# Shaping a Nanobody Against a Bacterial Carrier Domain

A target phenylalanine, surrounded by nanobody side chains, marks the binding site examined here. It belongs to a carrier domain-containing protein from Betaproteobacteria and lies beside a largely helical, hydrophobic surface edged with serines and acidic residues. All structures and binding effects described here are computed predictions, with no laboratory measurement behind them.

Target sequence: MKNLAKQIIDEAIDEINADQDASGQIDKSSDTPLLSASSNVDSLALVRLLIAVERLVEEKTGKSVVVVDESAFESEQSPFTTVGALERHIETLLA

Starting nanobody: QVQLQESGGGLVQAGGSLRLSCAASGNPYALDTMGWYRQAPGKEREFVAAIIWEDRTFYADSVKGRFTISRDNAKNTVYLQMNSLKPEDTAVYYCASLFKLYWGQGTQVTVSS

Here is the predicted structure of the unmutated complex.
Amino acid sequence: MKNLAKQIIDEAIDEINADQDASGQIDKSSDTPLLSASSNVDSLALVRLLIAVERLVEEKTGKSVVVVDESAFESEQSPFTTVGALERHIETLLA
Amino acid sequence: QVQLQESGGGLVQAGGSLRLSCAASGNPYALDTMGWYRQAPGKEREFVAAIIWEDRTFYADSVKGRFTISRDNAKNTVYLQMNSLKPEDTAVYYCASLFKLYWGQGTQVTVSS
């Protein structure tokens, strides 16, 4: 049984990938880079992904959750660097 | 890729005001996640203000009520209005995009007493 955070992120990735060509496809593995210099995910796709995650959290849980909070700006390491980092961040927000 | 260019820094007396500008190019969505940071001599770079999609804004406690971040999408520019400036605000101010992935070169702000 997949946890809810993983399920939400996988659905968000599917939604973004539906609008991307082959070179822009986001892989669902935990170590896939998102927000990094080595990522093939462009800035539009990243923003759309984060917006989709916020929407899907609300749809599936009824909770209005802020995925981008002050930690995105004040912490040394962004919670959006990889798919796995994003999953952990969402798990924390849903706990 | 995103290119960021700051402007508007300078020398100002305590109690005065300055407006910094950060022009973005290379990506039409660069303005969706913009922030200002500053670094005083001998100190680590610190967060000042950010603006993201839907005009959601964030401010460091040290600047709340004195600084205002805003965005002009037609000019691809983000502004930092700095009022009631203090000598402690003296620093190089950097703009950043995509949660600190891209940085400008910085602009010096010096507040004299």

Residues are numbered sequentially along each chain, without an antibody numbering scheme. The nanobody meets that phenylalanine, F73, with its framework and its CDR2 and CDR3 loops, while CDR1 lies near target S43 and L44. Each round makes substitutions in the running best nanobody, and they carry forward only if the prediction improves.

## Round 1: F99A

Binder F99, in CDR3, nestles among target L35, L50, V68, A72, F73 and F80. Cutting it back to alanine is predicted to impair binding. The model finds no reliable placement for the variant, probably because a methyl group cannot fill the hydrophobic space the ring occupies.

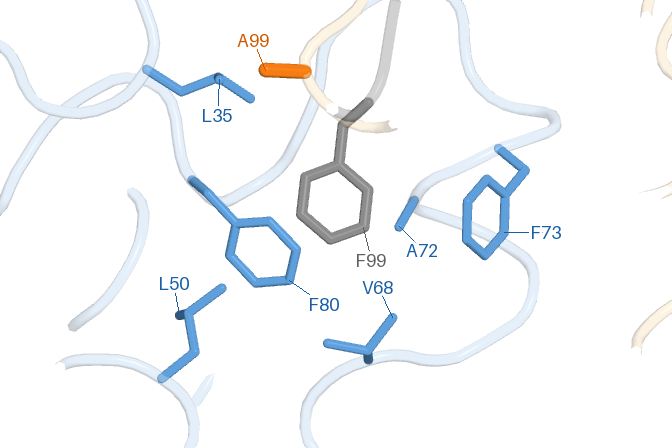
F99A is overlaid on the earlier pose, with the old side chain gray, the new one orange, and target L35, L50, V68, A72, F73 and F80 blue. Dashes in these pictures mark polar contacts in a single prediction; the discussion ignores those that don't recur across predictions.

## Round 2: K100R/L101F

In CDR3, K100 hydrogen-bonds to the backbone of target F73 and S75, and L101 rests on target L35 and S36. With arginine and phenylalanine in their places, predicted affinity is essentially unchanged, so the starting design stays. R100 bonds only to F73, and F101 keeps the leucine's partners. Conserving charge and hydrophobicity seems sufficient to preserve the fit.

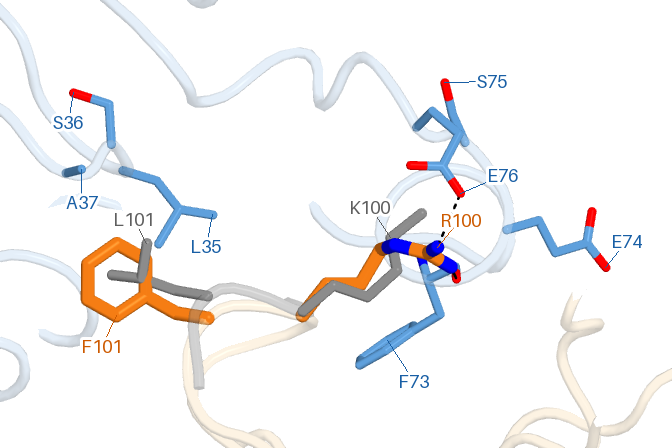
K100R/L101F is shown with target L35, S36, F73 and S75.

## Round 3: R56L/Y59K

In CDR2, R56 forms a salt bridge with target E54, while Y59 grazes target E70. The double substitution is far less likely to bind, by the model. No dependable pose emerges. Losing the bridge or replacing the tyrosine could be responsible, and this round cannot separate them.

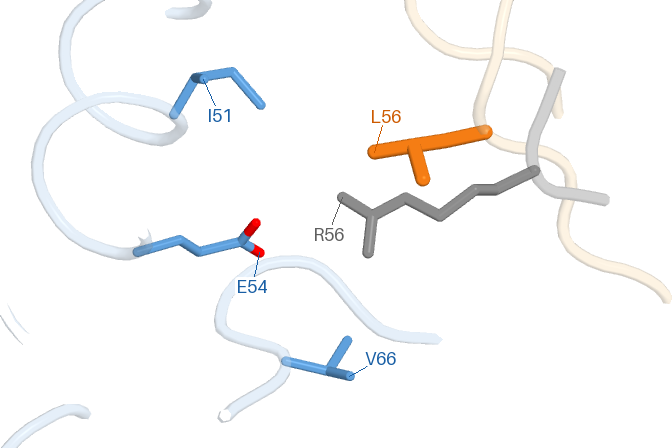
R56L is shown with target I51, E54 and V66.

## Round 4: L98M/K100R

L98 in CDR3 lies against target S43, and K100 bonds to the backbone of target F73 and S75. Together the substitutions are predicted to improve binding, and both enter the running best.

M98 keeps S43 and also reaches target L46. R100 bonds to the backbone of target A72 and S75 while leaning on F73. Flexible methionine may fit the surface better, and arginine's broad guanidinium group can span backbone carbonyls, but neither change can take sole credit.

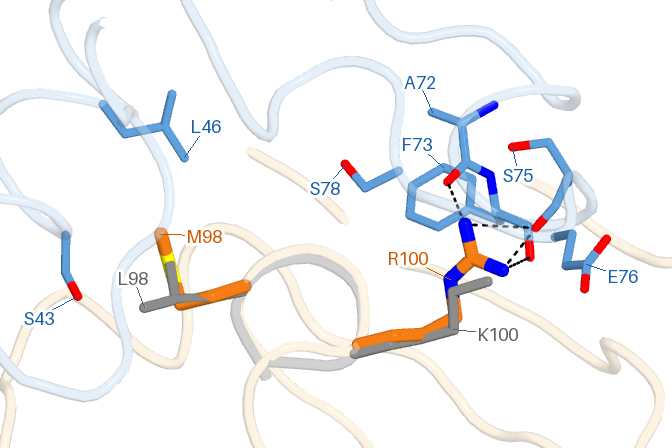
L98M/K100R appears beside target S43, L46, A72, F73 and S75.

## Round 5: N27G/R56K

N27 in CDR1 hydrogen-bonds to target S43, and R56 pairs with target E54. The variant is about as good a predicted binder as the running best and is not kept. G27 makes no lasting contact, and K56 only brushes target V66 and V68. These polar interactions appear dispensable, perhaps because water competes for them.

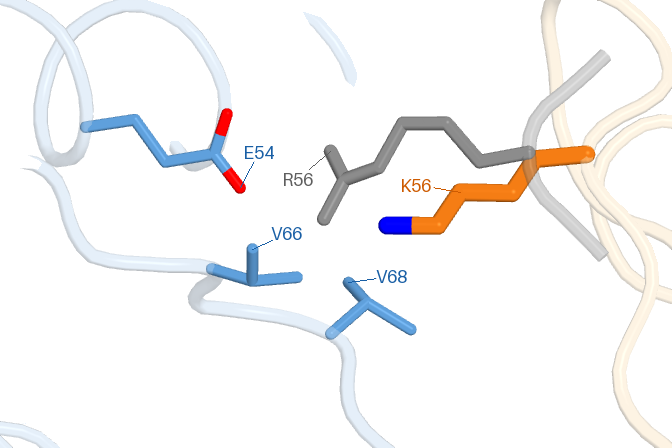
R56K is shown with target E54, V66 and V68.

## Round 6: D32L

D32 in CDR1 sits against target V47. With leucine there, predicted affinity increases, and D32L joins the running best. L32 touches the same valine, so the gain probably comes from chemistry: covering a nonpolar side chain with leucine avoids the cost of stripping water from a carboxylate.

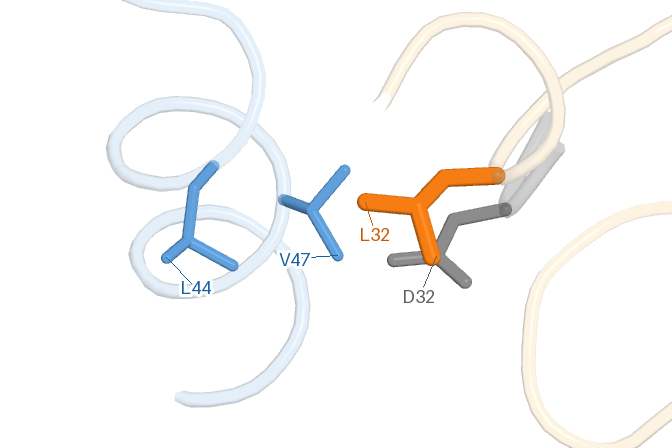
D32L appears beside target L44 and V47.

## Round 7: L32N/R100G

L32 covers target V47, while R100 contacts target F73 and the backbone of A72 and S75. This variant is expected to be a weaker binder. N32 scarcely reaches V47, and G100 has no stable contact. Lost hydrophobic packing and lost hydrogen bonds may both contribute.

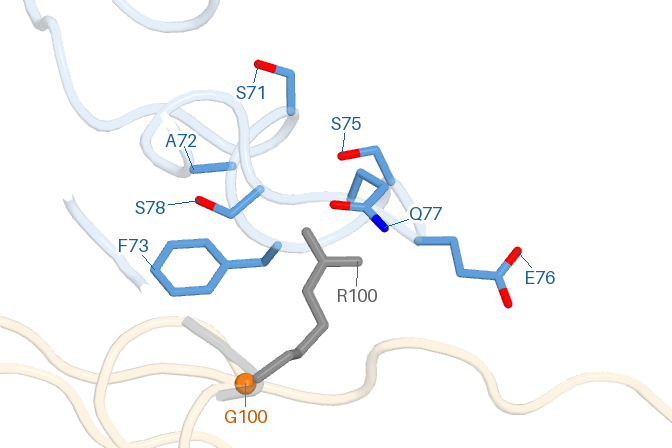
R100G is shown with the target segment from S71 to S78.

## Round 8: Y29K/R100Q

Y29 in CDR1 rests on target L44, and R100 engages target A72, F73 and S75. Substituting both gives a poorer predicted binder. K29 still meets L44, but Q100 bonds only to the F73 backbone. Binder L32 gains contact with target S43 as binder N27 loses its bond there. Shorter, neutral glutamine may be an incomplete replacement for arginine, although Y29K could also matter.

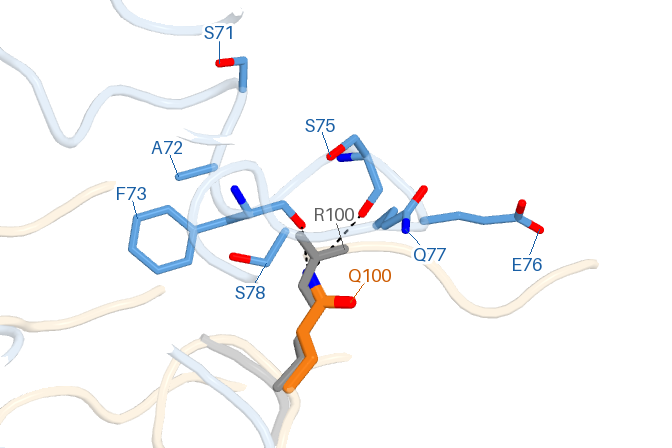
R100Q appears near target A72, F73 and S75.

## Round 9: L32W/R100L

Tryptophan replaces the leucine on target V47, and leucine replaces the arginine at target A72, F73 and S75. Predicted affinity decreases sharply. W32 spreads across target L44 and V47, but L100 merely skims S75, and binder R56 loses a hydrogen bond to the backbone of target V68. Leucine's side chain cannot donate hydrogen bonds, and the wider CDR1 contact apparently does not compensate.

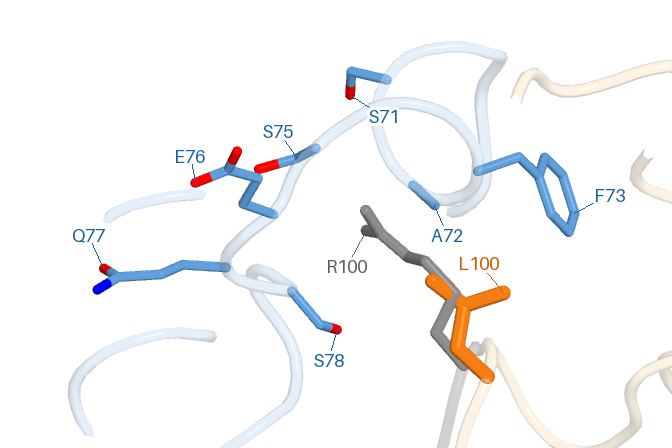
R100L is shown with target residues S71 through S78.

## Round 10: E54G

The binder's own E54, in CDR2, has no persistent contact with the target. Changing it to glycine leaves predicted binding about the same, and the running best stands. G54 makes no lasting contact either. The salt bridge from binder R56 to target E54 disappears, again suggesting that it contributes little.

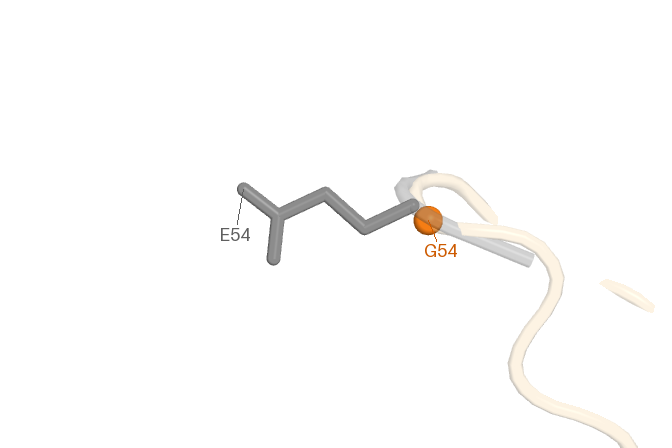
Binder E54G is shown with no target residue close enough to draw.

## Round 11: L32Y/R100I

L32 packs against target V47, and R100 holds target A72, F73 and S75. The pair of substitutions is predicted to impair binding. Y32 touches target L44 and V47, and I100 lies along target F73, E74 and S75. Packing at position 100 seems a poor exchange for backbone hydrogen bonds, though the tyrosine's share is unknown.

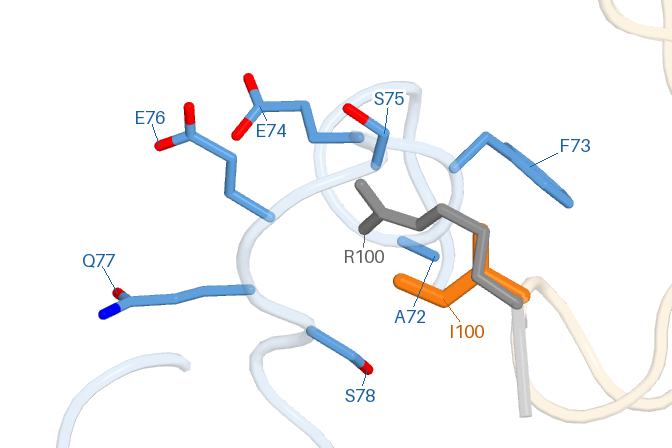
R100I appears beside target F73, E74 and S75.

## Round 12: R56T

R56 forms a salt bridge with target E54 and a hydrogen bond to the backbone of target V68. Threonine makes little difference to predicted affinity and is not adopted. T56 has no steady partner, while binder F99 gains contact with target L46. Since the arginine is replaceable, the loss in round 3 more likely reflects Y59K, leucine specifically, or their combination.

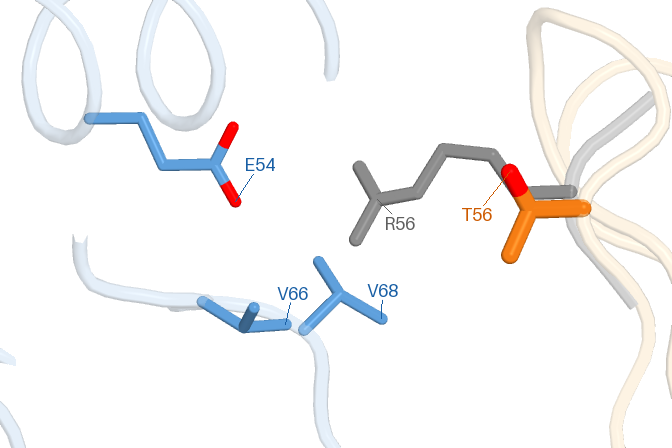
R56T is shown with target E54, V66 and V68.

## Round 13: R100H

Here R100 alone changes, at its contact with target F73 and the backbone of A72 and S75. The histidine variant is less likely to bind, by the model. H100 retains only the S75 bond. Shorter and mostly uncharged, histidine probably cannot span this stretch of backbone as arginine does.

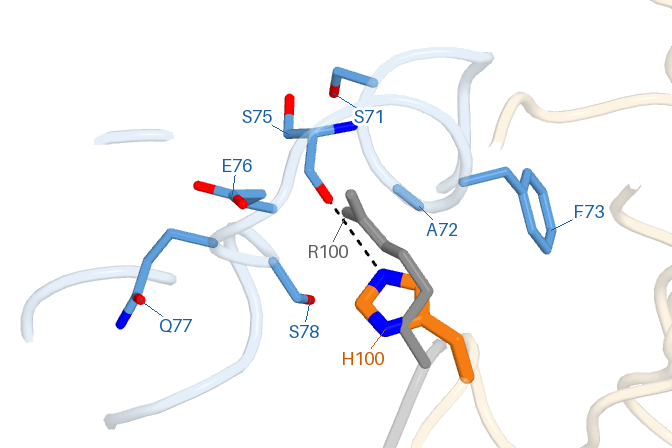
R100H appears near target A72, F73 and S75.

## Round 14: F99L/R100Y

F99 fills the hollow that includes target L35, L50 and F80, and neighboring R100 bonds to target A72 and S75. The variant is expected to be a much weaker binder. The model cannot settle on a pose, so no new contacts can be assigned. As in round 1, shrinking residue 99 may leave the hollow underfilled, here compounded by the loss of arginine.

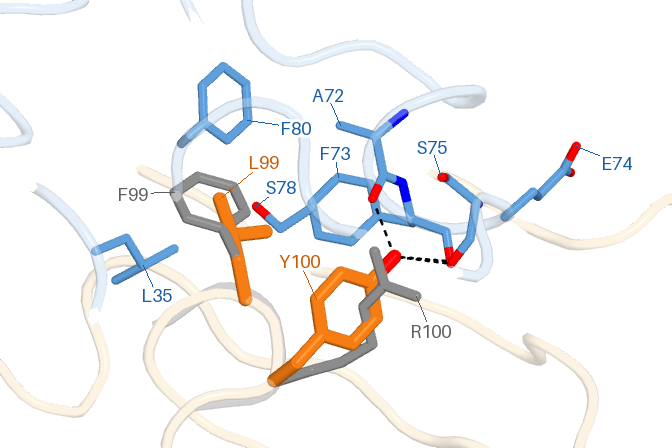
F99L/R100Y is shown with target L35, A72, F73, S75 and F80.

## Round 15: N27D/F58H

N27 hydrogen-bonds to target S43, and F58 in CDR2 lies against target V68, D69 and F73. The result is a better predicted binder, and both substitutions pass into the running best.

D27 keeps the S43 bond, and H58 keeps D69 and F73. Binder Y29 gains contact with S43, while binder R56 loses its bond to V68. Aspartate may accept the serine's hydrogen bond more strongly, and polar histidine may suit acidic D69, but their contributions are not separated.

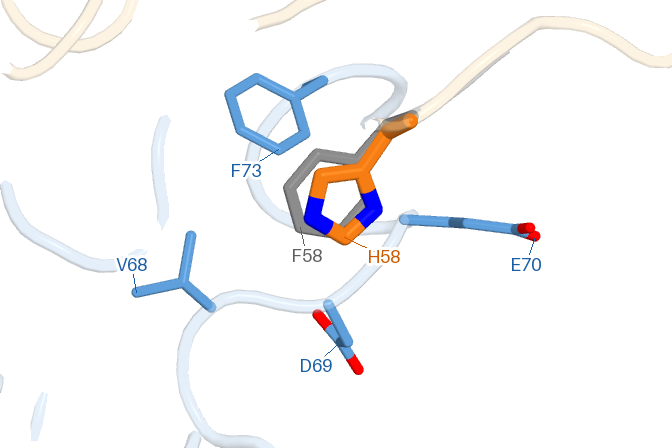
F58H appears beside target V68, D69, E70 and F73.

## Round 16: Y29M/R100K

Y29 now covers target S43 and L44, and R100 still engages target A72, F73 and S75. With methionine and lysine, predicted affinity decreases. M29 touches only L44, and K100 bonds only to the S75 backbone. Positive charge alone may not reproduce arginine's fit, though losing the tyrosine ring could also explain the result.

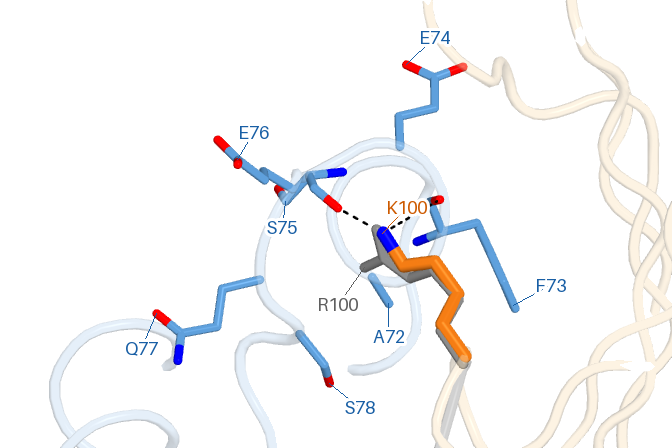
R100K is shown with target residues A72 through S78.

## Round 17: R100L

Leucine again replaces the arginine at target A72, F73 and S75, now with no accompanying substitution. This is predicted to impair binding severely. L100 only grazes target S75 and E76. Binder H58 also loses target D69, and binder M98 loses target L46, suggesting that arginine helps seat the wider interface. R100L could therefore account for much of the loss in round 9.

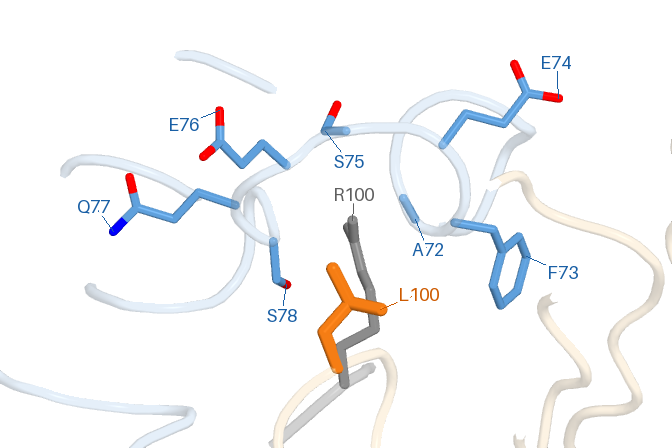
R100L appears near target A72, F73, S75 and E76.

## Round 18: L101P

L101 rests on target loop residues L35 and S36. Proline makes a far poorer predicted binder. P101 loses these contacts, and the pose shifts. Binder Y37, F47 and M98 gain packing against target F73, E70 and F80, respectively, while binder H58, M98 and F99 lose target F73, S43 and L50. Because phenylalanine is tolerated in round 2, proline's short reach and constrained backbone are likely causes.

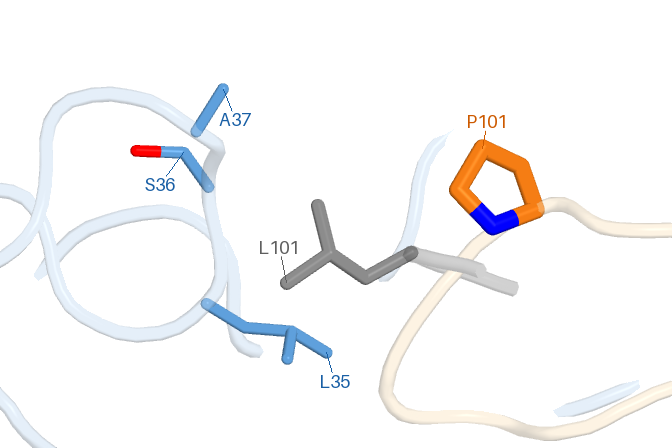
L101P is shown with target L35, S36 and A37.

## Round 19: T33W/R100G

T33 in CDR1 lightly touches target V47, while R100 engages target A72, F73 and S75. By the model, the variant is far less likely to bind. W33 reaches target L46, V47 and L50, but G100 makes no lasting contact. Binder Y29, H58 and M98 lose target S43, D69 and L46, respectively. Removing arginine probably loosens the interface, and the bulky tryptophan may also displace it.

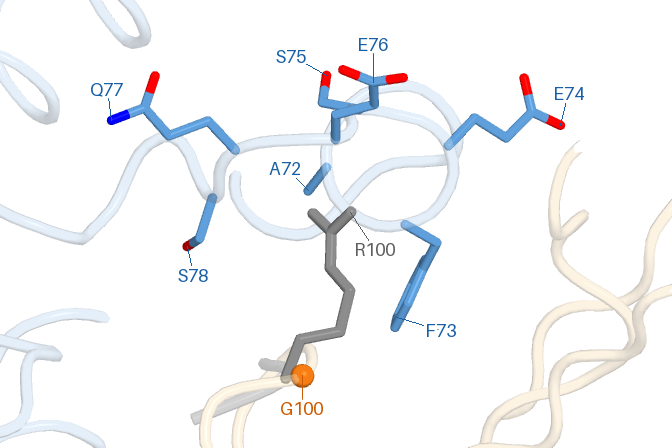
R100G appears with target residues A72 through S78.

## What this target wants from a binder

The best design overall comes from round 15 and carries N27D/D32L/F58H/L98M/K100R. It is expected to be a much stronger binder than the starting nanobody, and its interface is predicted with confidence.

Final nanobody: QVQLQESGGGLVQAGGSLRLSCAASGDPYALLTMGWYRQAPGKEREFVAAIIWEDRTHYADSVKGRFTISRDNAKNTVYLQMNSLKPEDTAVYYCASMFRLYWGQGTQVTVSS

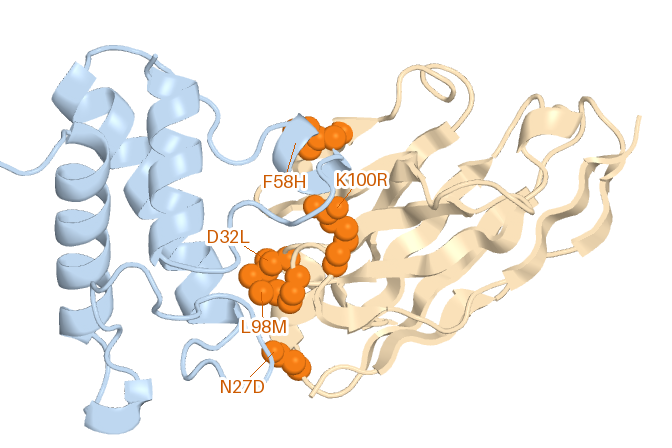
The final complex shows the target in pale blue, the binder in pale orange, and side chains that differ from the start as orange spheres.

The predictions favor an interface anchored by CDR3. Position 99 suits a phenylalanine that fills the hollow formed by target L35, L46, L50, V68, F73 and F80. Position 100 suits arginine, which reaches the backbone of target A72 and S75. Hydrophobic side chains flank this pair, with methionine at 98 and leucine, or possibly phenylalanine, at 101.

Around that anchor, the model favors leucine at 32 against target V47, and D27 and H58 as a pair. Binder Y29 is worth retaining, although it is never varied alone. Binder Y37, F47, A50 and I52 surround target F73, and binder W53 covers the adjacent hydrophobic surface, but these positions remain untested. The salt bridge from binder R56 appears optional.

The predictions argue against shrinking residue 99, placing proline at 101, or using glycine or an aliphatic side chain at 100. Larger aromatic residues in CDR1 add contacts, but none of those tried restores predicted binding once the arginine at 100 is gone.